# Editing a minibinder against glutaconyl-CoA decarboxylase subunit gamma

The target is glutaconyl-CoA decarboxylase subunit gamma, from the Terrabacteria group.

Target sequence: MEIKARIPGTIVAINVKPGDTVKARDNLGTMEAMKMEQPIPCPKDGVVKDVLVSVGDKVKSGAVLFTIE

Starting minibinder: SRKELLKKVFLEALKASKKNKKKVIKKNGIYLFPVTAKDDETGDELKFSIVFEYDKEYDVKFLYVYRPLDSGLTQEEFDELNSLANENADEDFN

Folding the sequences together gives this model.
């Protein structure tokens, strides 16, 4: 499962690493877009497979941020 | 305290957002209810938005908080608001 950016923005925090167990609604990190900080919620239970971004990265709409298995 | 004020303001705003759905701003399938509060002890203005999102793919309702860059909230306060929002995410949205 791919967690994608809905709008362009900048990654300001990452709360998880590969191998972490996560639950639906867990906060995976924080993104700044349109001058607002917003959480990146996890849509389902799983285990983090990849973290594809780093703090400070600028991402476009549709960029894959995390993968969950 | 500031934490008790924020909790009270959040819960009142959440109740108001469910009662007055016409005041909820819809953008790109996300519903926002902007909230402002004033801490009368400090004079600080506090700003955040309650955010409602339904993910049809996973059949999950999200309730969380955005904050503007000038929110007046500490990181701890912002995190606590999101934790409180997550606790209330299983309530019905109409």
């Amino acid at each position: 499962m791919e967690i994608k950016a809905r709008i362009p923005g900048t990654i300001v925090a990452i709360n998880v690493k590969p191998g972490d167990t996560v639950k639906a609604r867990d906060n995976l990190g924080t993104m700044e877009a349109m001058k607002m900080e917003q959480p990146i919620p996890c849509p389902k239970d799983g285990v983090v497979k990849d973290v594809l971004v780093s703090v400070g990265d600028k991402v476009k709409s549709g960029a894959v941020l995390f993968t969950i298995e | 305290s500031r934490k008790e004020l924020l909790k009270k303001v959040f819960l009142e705003a959440l109740k108001a957002s469910k009662k007055n759905k016409k005041k909820v701003i819809k953008k790109n399938g996300i519903y926002l209810f902007p909230v402002t509060a004033k801490d009368d002890e400090t004079g600080d203005e506090l700003k955040f938005s309650i955010v409602f999102e339904y993910d049809k793919e996973y059949d999950v309702k999200f309730l969380y908080v955005y904050r503007p860059l000038d929110s007046g909230l500490t990181q701890e306060e912002f995190d606590e608001l999101n934790s409180l929002a997550n606790e209330n995410a299983d309530e019905d949205f109409n």

All structures and binding effects described here are computed predictions, not experimental measurements.

## P68F and F78K

In the starting binder, P68 on strand 4 grazes target K35 and M36, and F78 on helix 2 rests against target E37. What do P68F and F78K do together?

The modelled interface deteriorates sharply, leaving no reliable pose. Replacing a rigid proline or removing an aromatic ring could each be responsible. The starting design remains the current lead.

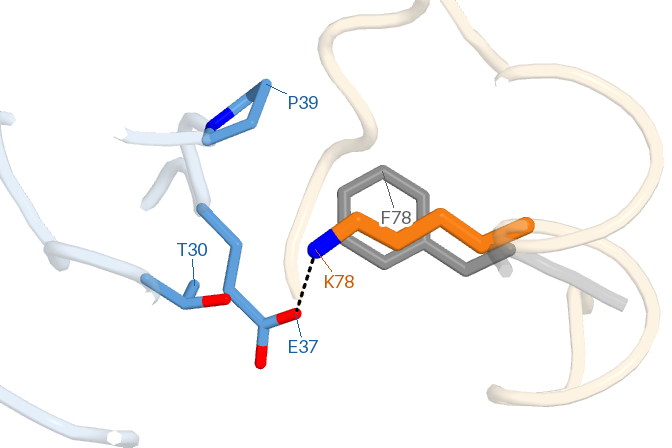
F78K, with the old side chain in gray, the new one in orange and target T30, E37 and P39 in blue. Throughout, dashed lines are the polar contacts of just the one model drawn; the description keeps to bonds found in a majority of the models.

## F78R and D90L

Binder F78 touches target E37, while loop residue D90 forms a salt bridge with target R25. How does a mutant with F78R and D90L fare?

Its modelled interaction is much weaker, and its placement uncertain. Leucine cannot keep the salt bridge, and flexible arginine may substitute poorly for a ring, but the effects cannot be separated.

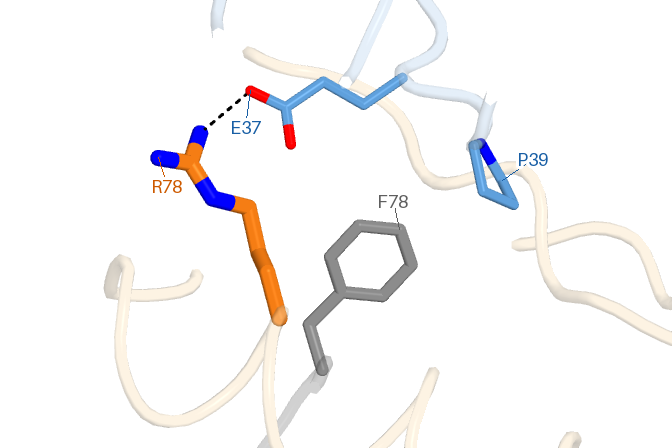
F78R beside target E37 and P39.

## R67N

On strand 4, binder R67 meets target E37 through a backbone hydrogen bond, packing and a salt bridge. What follows from R67N?

The modelled interaction gets weaker. No dependable pose emerges, but short, neutral asparagine cannot form the salt bridge, which probably matters.

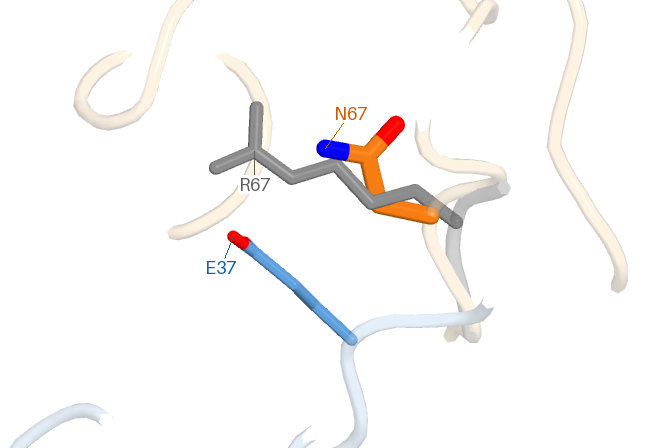
R67N next to target E37.

## V60I and F78H

Binder V60, on strand 4, lies against target R25 and P43, and binder F78 against target E37. What happens with V60I and F78H?

The modelled interface holds about steady, and the current lead stays. Both new residues keep the same partners, plausibly because isoleucine is still branched and nonpolar, and histidine still offers a flat ring.

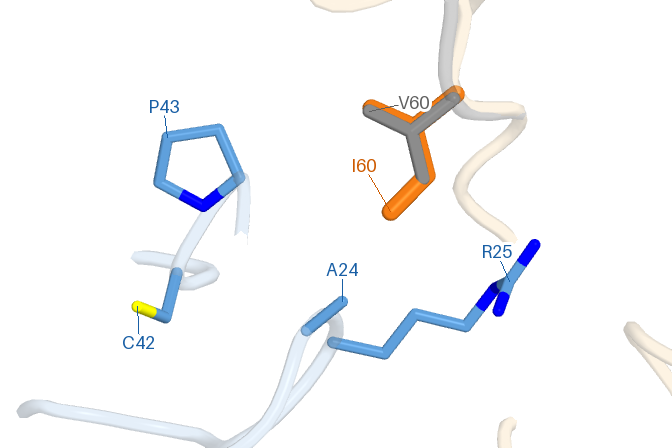
V60I among target A24, R25, C42 and P43.

## L69H and N86Q

Binder loop residue L69 touches target K35 and shares a backbone hydrogen bond with it, while N86 on helix 2 contacts target R25. Where do L69H and N86Q take the design?

They make the modelled interaction far weaker, with no trustworthy pose. A more polar side chain at 69 or a longer one at 86 might disturb the fit.

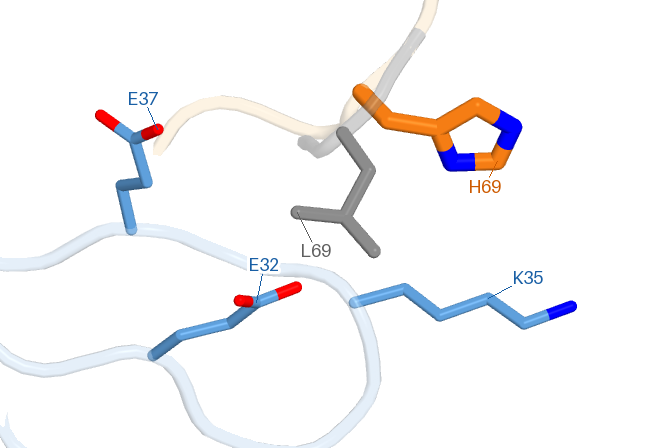
L69H with target E32, K35 and E37.

## E53A

Binder E53, on strand 3, forms a salt bridge with target R6. What is the effect of E53A?

The modelled interface deteriorates, and the binder cannot be placed reliably. Alanine has neither charge nor reach, so it probably offers the target arginine too little.

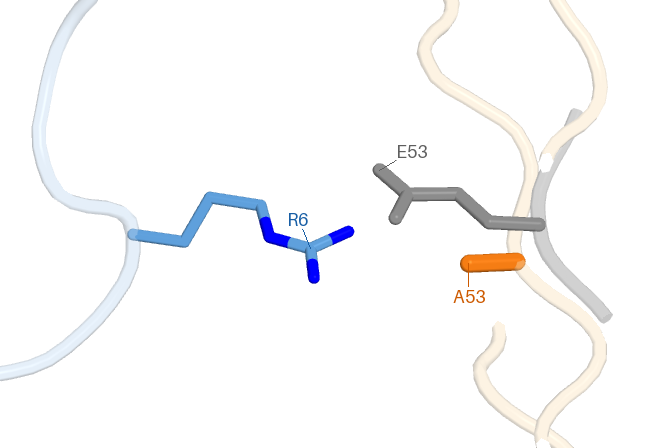
E53A beside target R6.

## F62V and L69K

Binder F62, on strand 4, nestles against target R25, P41, C42 and P43, and binder L69 contacts target K35. How do F62V and L69K play out?

A large deterioration of the modelled interface follows, without a clear pose. Valine may be too small to cover the two target prolines, or the new lysine may repel target K35.

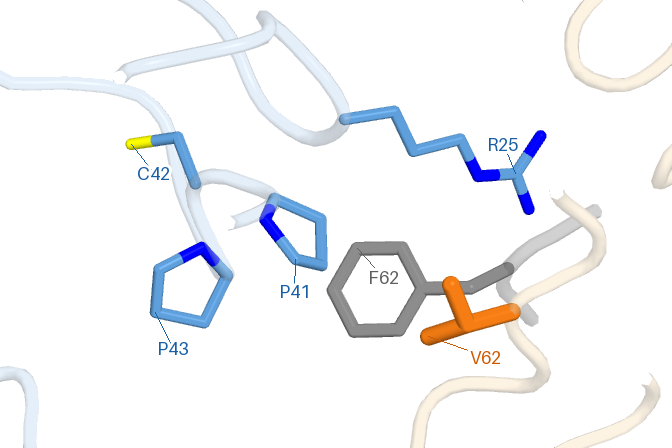
F62V with target R25, P41, C42 and P43.

## K61E

Binder K61, on strand 4, hydrogen-bonds through its backbone to target R25. What does the charge reversal K61E do?

The modelled interaction becomes much weaker, and no pose is dependable. Glutamate could make the same backbone bond, so that contact does not explain the result. The charge may instead affect the binder's own structure.

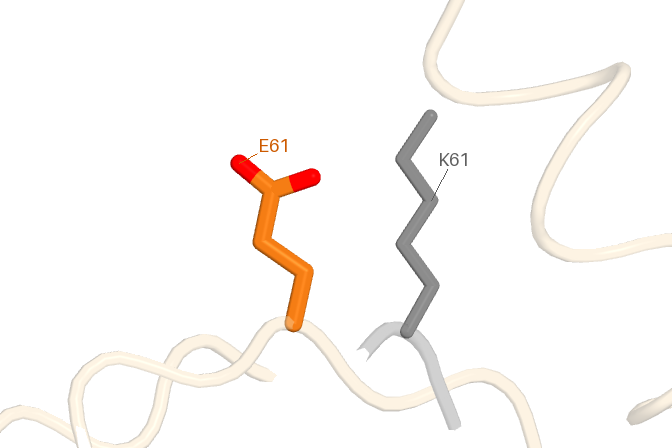
K61E, with no target residue near enough to draw.

## Y58N and K61E

Binder loop residue Y58 covers target M1, P43 and K44, and the backbone of binder K61 bonds to target R25. What if Y58N accompanies K61E?

The modelled interface deteriorates relative to the current lead, though less than with K61E alone. Asparagine presumably gives up the ring's packing, and without a reliable pose the milder loss is unexplained.

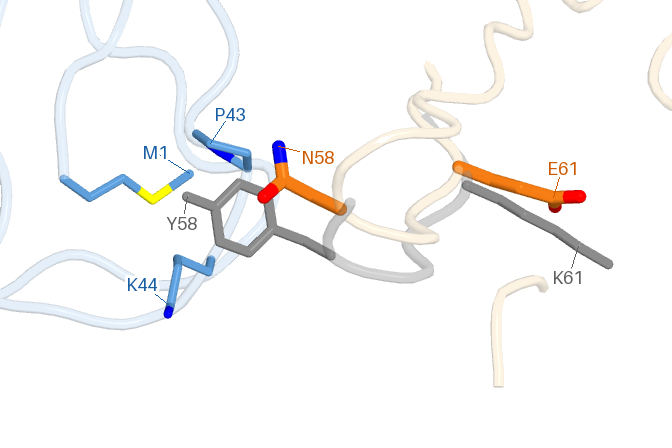
Y58N and K61E with target M1, P43 and K44.

## V9I

Binder V9, on helix 1, has no lasting contact with the target. How does V9I compare?

The modelled interaction is essentially unchanged, and the edit is not kept. Isoleucine makes no steady contact either, so its extra carbon probably lies outside the interface.

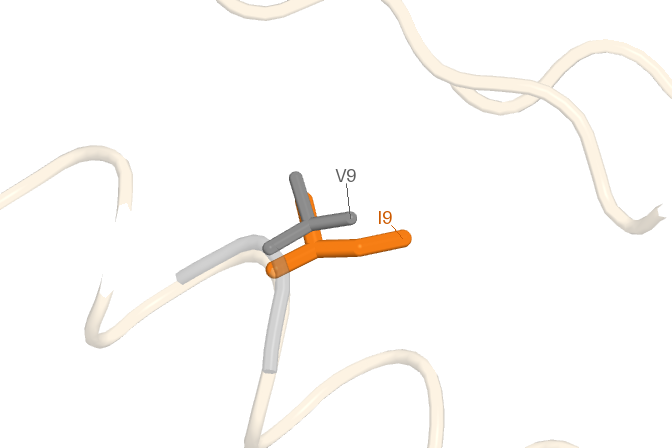
V9I, with no target residue within drawing range.

## Y64M and F78W

Binder Y64, on strand 4, sits against target P39 and P41, while binder F78 touches target E37. What comes of Y64M and F78W?

The modelled interface improves greatly, and this mutant becomes the current lead. M64 keeps both proline contacts, and W78 spreads across target T30, E37, Q38 and P39. Binder N28 and L32 also gain contacts with target I7 and M36, respectively. In exchange, binder F62 leaves target R25, binder R67 stops packing against target E37, and binder L69 loses its backbone bond to target K35. Tryptophan's broad ring is a plausible contributor, but this mutant alone cannot divide the credit.

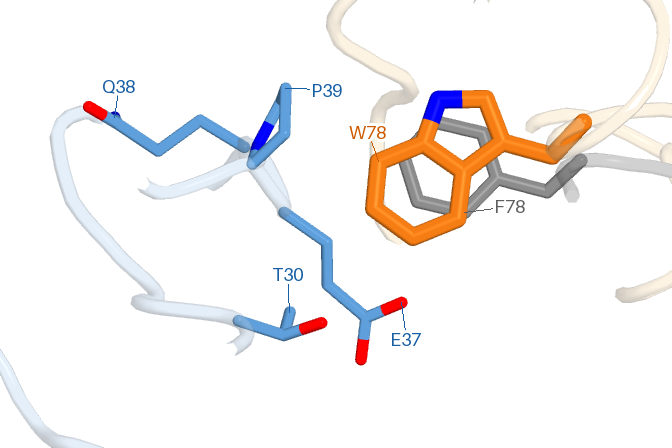
F78W with target T30, E37, Q38 and P39.

## V65P

In the current lead, now carrying Y64M and F78W, V65 on strand 4 only brushes target P39. What does V65P bring?

The modelled interaction weakens. Proline brushes the same residue, binder N28 moves from target I7 to M34, and binder F62 and R67 regain their earlier packing. Proline lacks a backbone amide hydrogen and may distort this central interface strand.

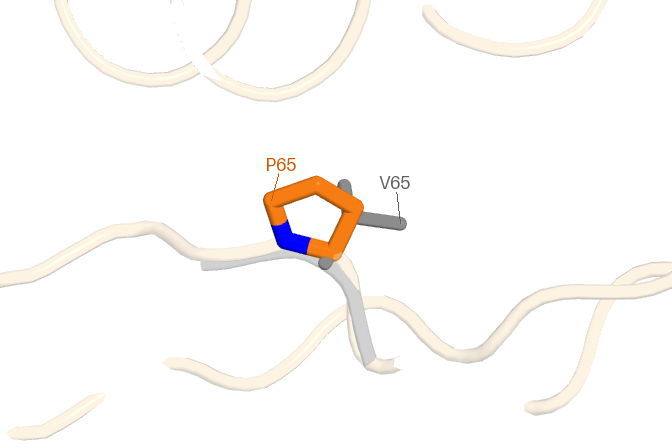
V65P, with no target residue close enough to show.

## D55G

Binder D55, on strand 3, makes marginal contact with target R6. How does the design respond to D55G?

Its modelled interface deteriorates. Glycine makes no steady contact and binder Y58 loses target K44, although binder N28 reaches target M34 and binder L69 recovers its backbone bond. Glycine may loosen the strand, and the negative charge near target R6 may be missed.

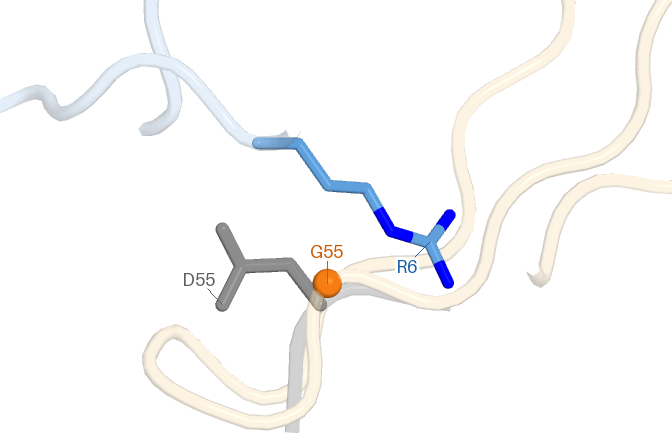
D55G near target R6.

## N28F and W78Y

Binder loop residue N28 touches target I7, and binder W78 spans target T30, E37, Q38 and P39. What results from N28F with W78Y?

The result is a weaker modelled interaction. F28 touches target I7 and M34, but Y78 only hydrogen-bonds to the backbone of target E37. Binder K27 loses target M34, binder N86 loses its packing against target R25, and binder Y66 loses its hydrogen bond to target Q38. Reduced coverage at 78 may outweigh any gain at 28.

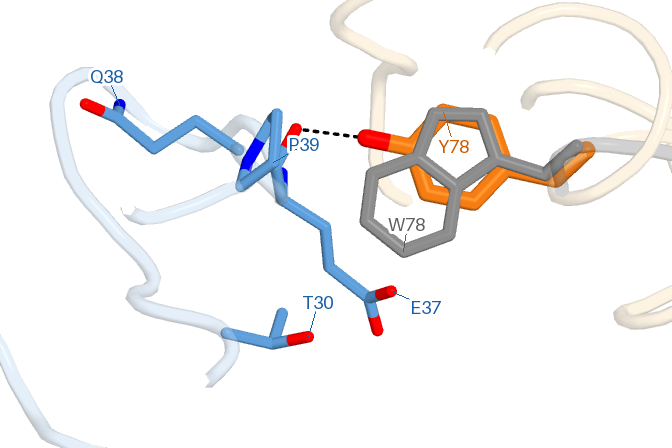
W78Y beside target T30, E37, Q38 and P39.

## W78F

With binder W78 lying across target T30, E37, Q38 and P39, what does W78F do alone?

The modelled interface deteriorates. Phenylalanine reaches only target E37, and among other shifts, binder K27 again loses target M34 and binder Y66 its hydrogen bond. Because M64 stays, this mutant isolates a benefit of tryptophan, probably from its larger surface.

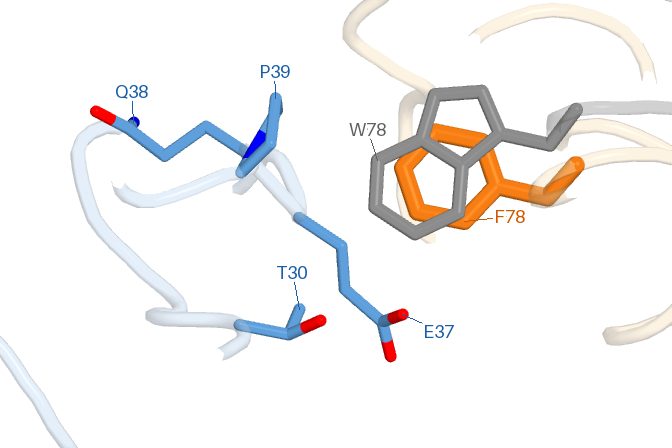
W78F alongside target T30, E37, Q38 and P39.

## Y58R and Y66R

Binder Y58 touches target M1, P43 and K44. On strand 4, binder Y66 covers target M34, M36, Q38 and P39 and hydrogen-bonds to that glutamine. What happens with Y58R and Y66R?

The modelled interaction gets weaker. R58 loses target K44 but bonds to the backbone of target E2, while R66 retains only target Q38. Binder K27, N28 and L32 lose their packing too. Charged arginine probably suits the target's methionine patch less than a ring does, though neither edit is isolated.

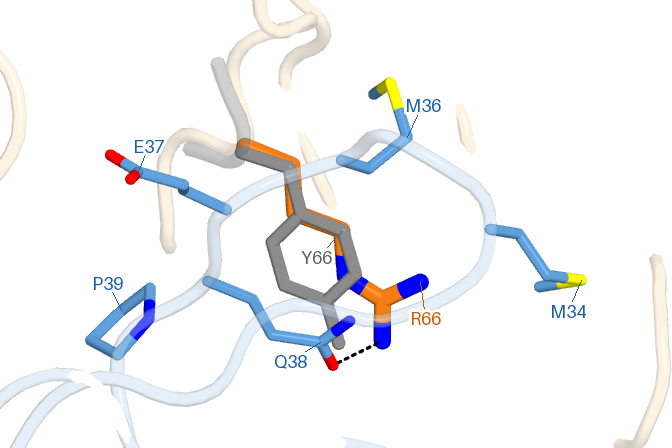
Y66R with target M34, M36, E37, Q38 and P39.

## E53L

In the current lead, binder E53 both lies against target R6 and forms a salt bridge with it. How does E53L turn out?

The modelled interface improves, making this mutant the current lead. L53 keeps the packing without the salt bridge, while binder Y58 loses target K44 and binder D90 its bridge to target R25. Unlike the alanine tried in the starting design, leucine may be large enough to cover the arginine's hydrocarbon stem. Binder D55 now forms a salt bridge with target R6, perhaps making the charge at 53 dispensable.

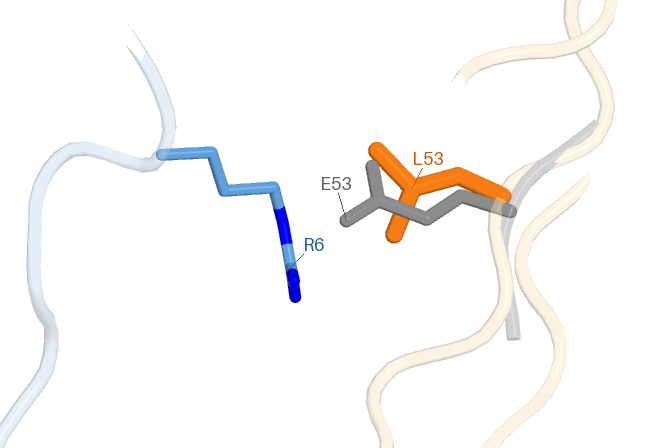
E53L next to target R6.

## Y64M, F78W and E53L together

The best design overall carries these three edits, and its confidently modelled interface is greatly improved over the start.

Its sequence: SRKELLKKVFLEALKASKKNKKKVIKKNGIYLFPVTAKDDETGDELKFSIVFLYDKEYDVKFLMVYRPLDSGLTQEEWDELNSLANENADEDFN

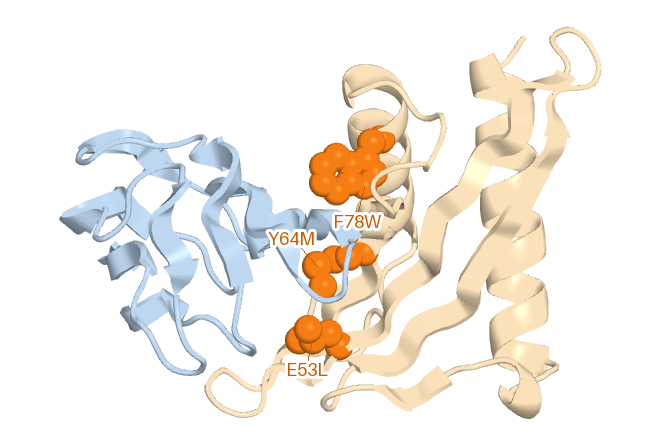
The whole complex, with the target pale blue, the binder pale orange and side chains that differ from the start as orange spheres.

What does this target want from a binder?

The predictions favor broad packing along the target's stretch from M34 to P43, carried largely by binder strand 4. Nonpolar V60, F62 and M64 cover the target prolines, aromatic Y66 lies over target M34, M36, Q38 and P39, and positive R67 pairs with target E37 through both backbone and charge. Nearby, binder Y58 covers target M1 and P43.

The clearest predicted preferences are for tryptophan at binder position 78, spanning target T30 and E37 to P39, and leucine at 53 against target R6, with binder D55 supplying the negative charge.

The predictions argue against smaller rings at 78, alanine at 53, glycine at 55, glutamate at 61, proline at 65 and asparagine at 67. Positive side chains at 66 or 78, valine at 62 and polar replacements at 69 also look unfavorable, though that evidence comes only from paired edits.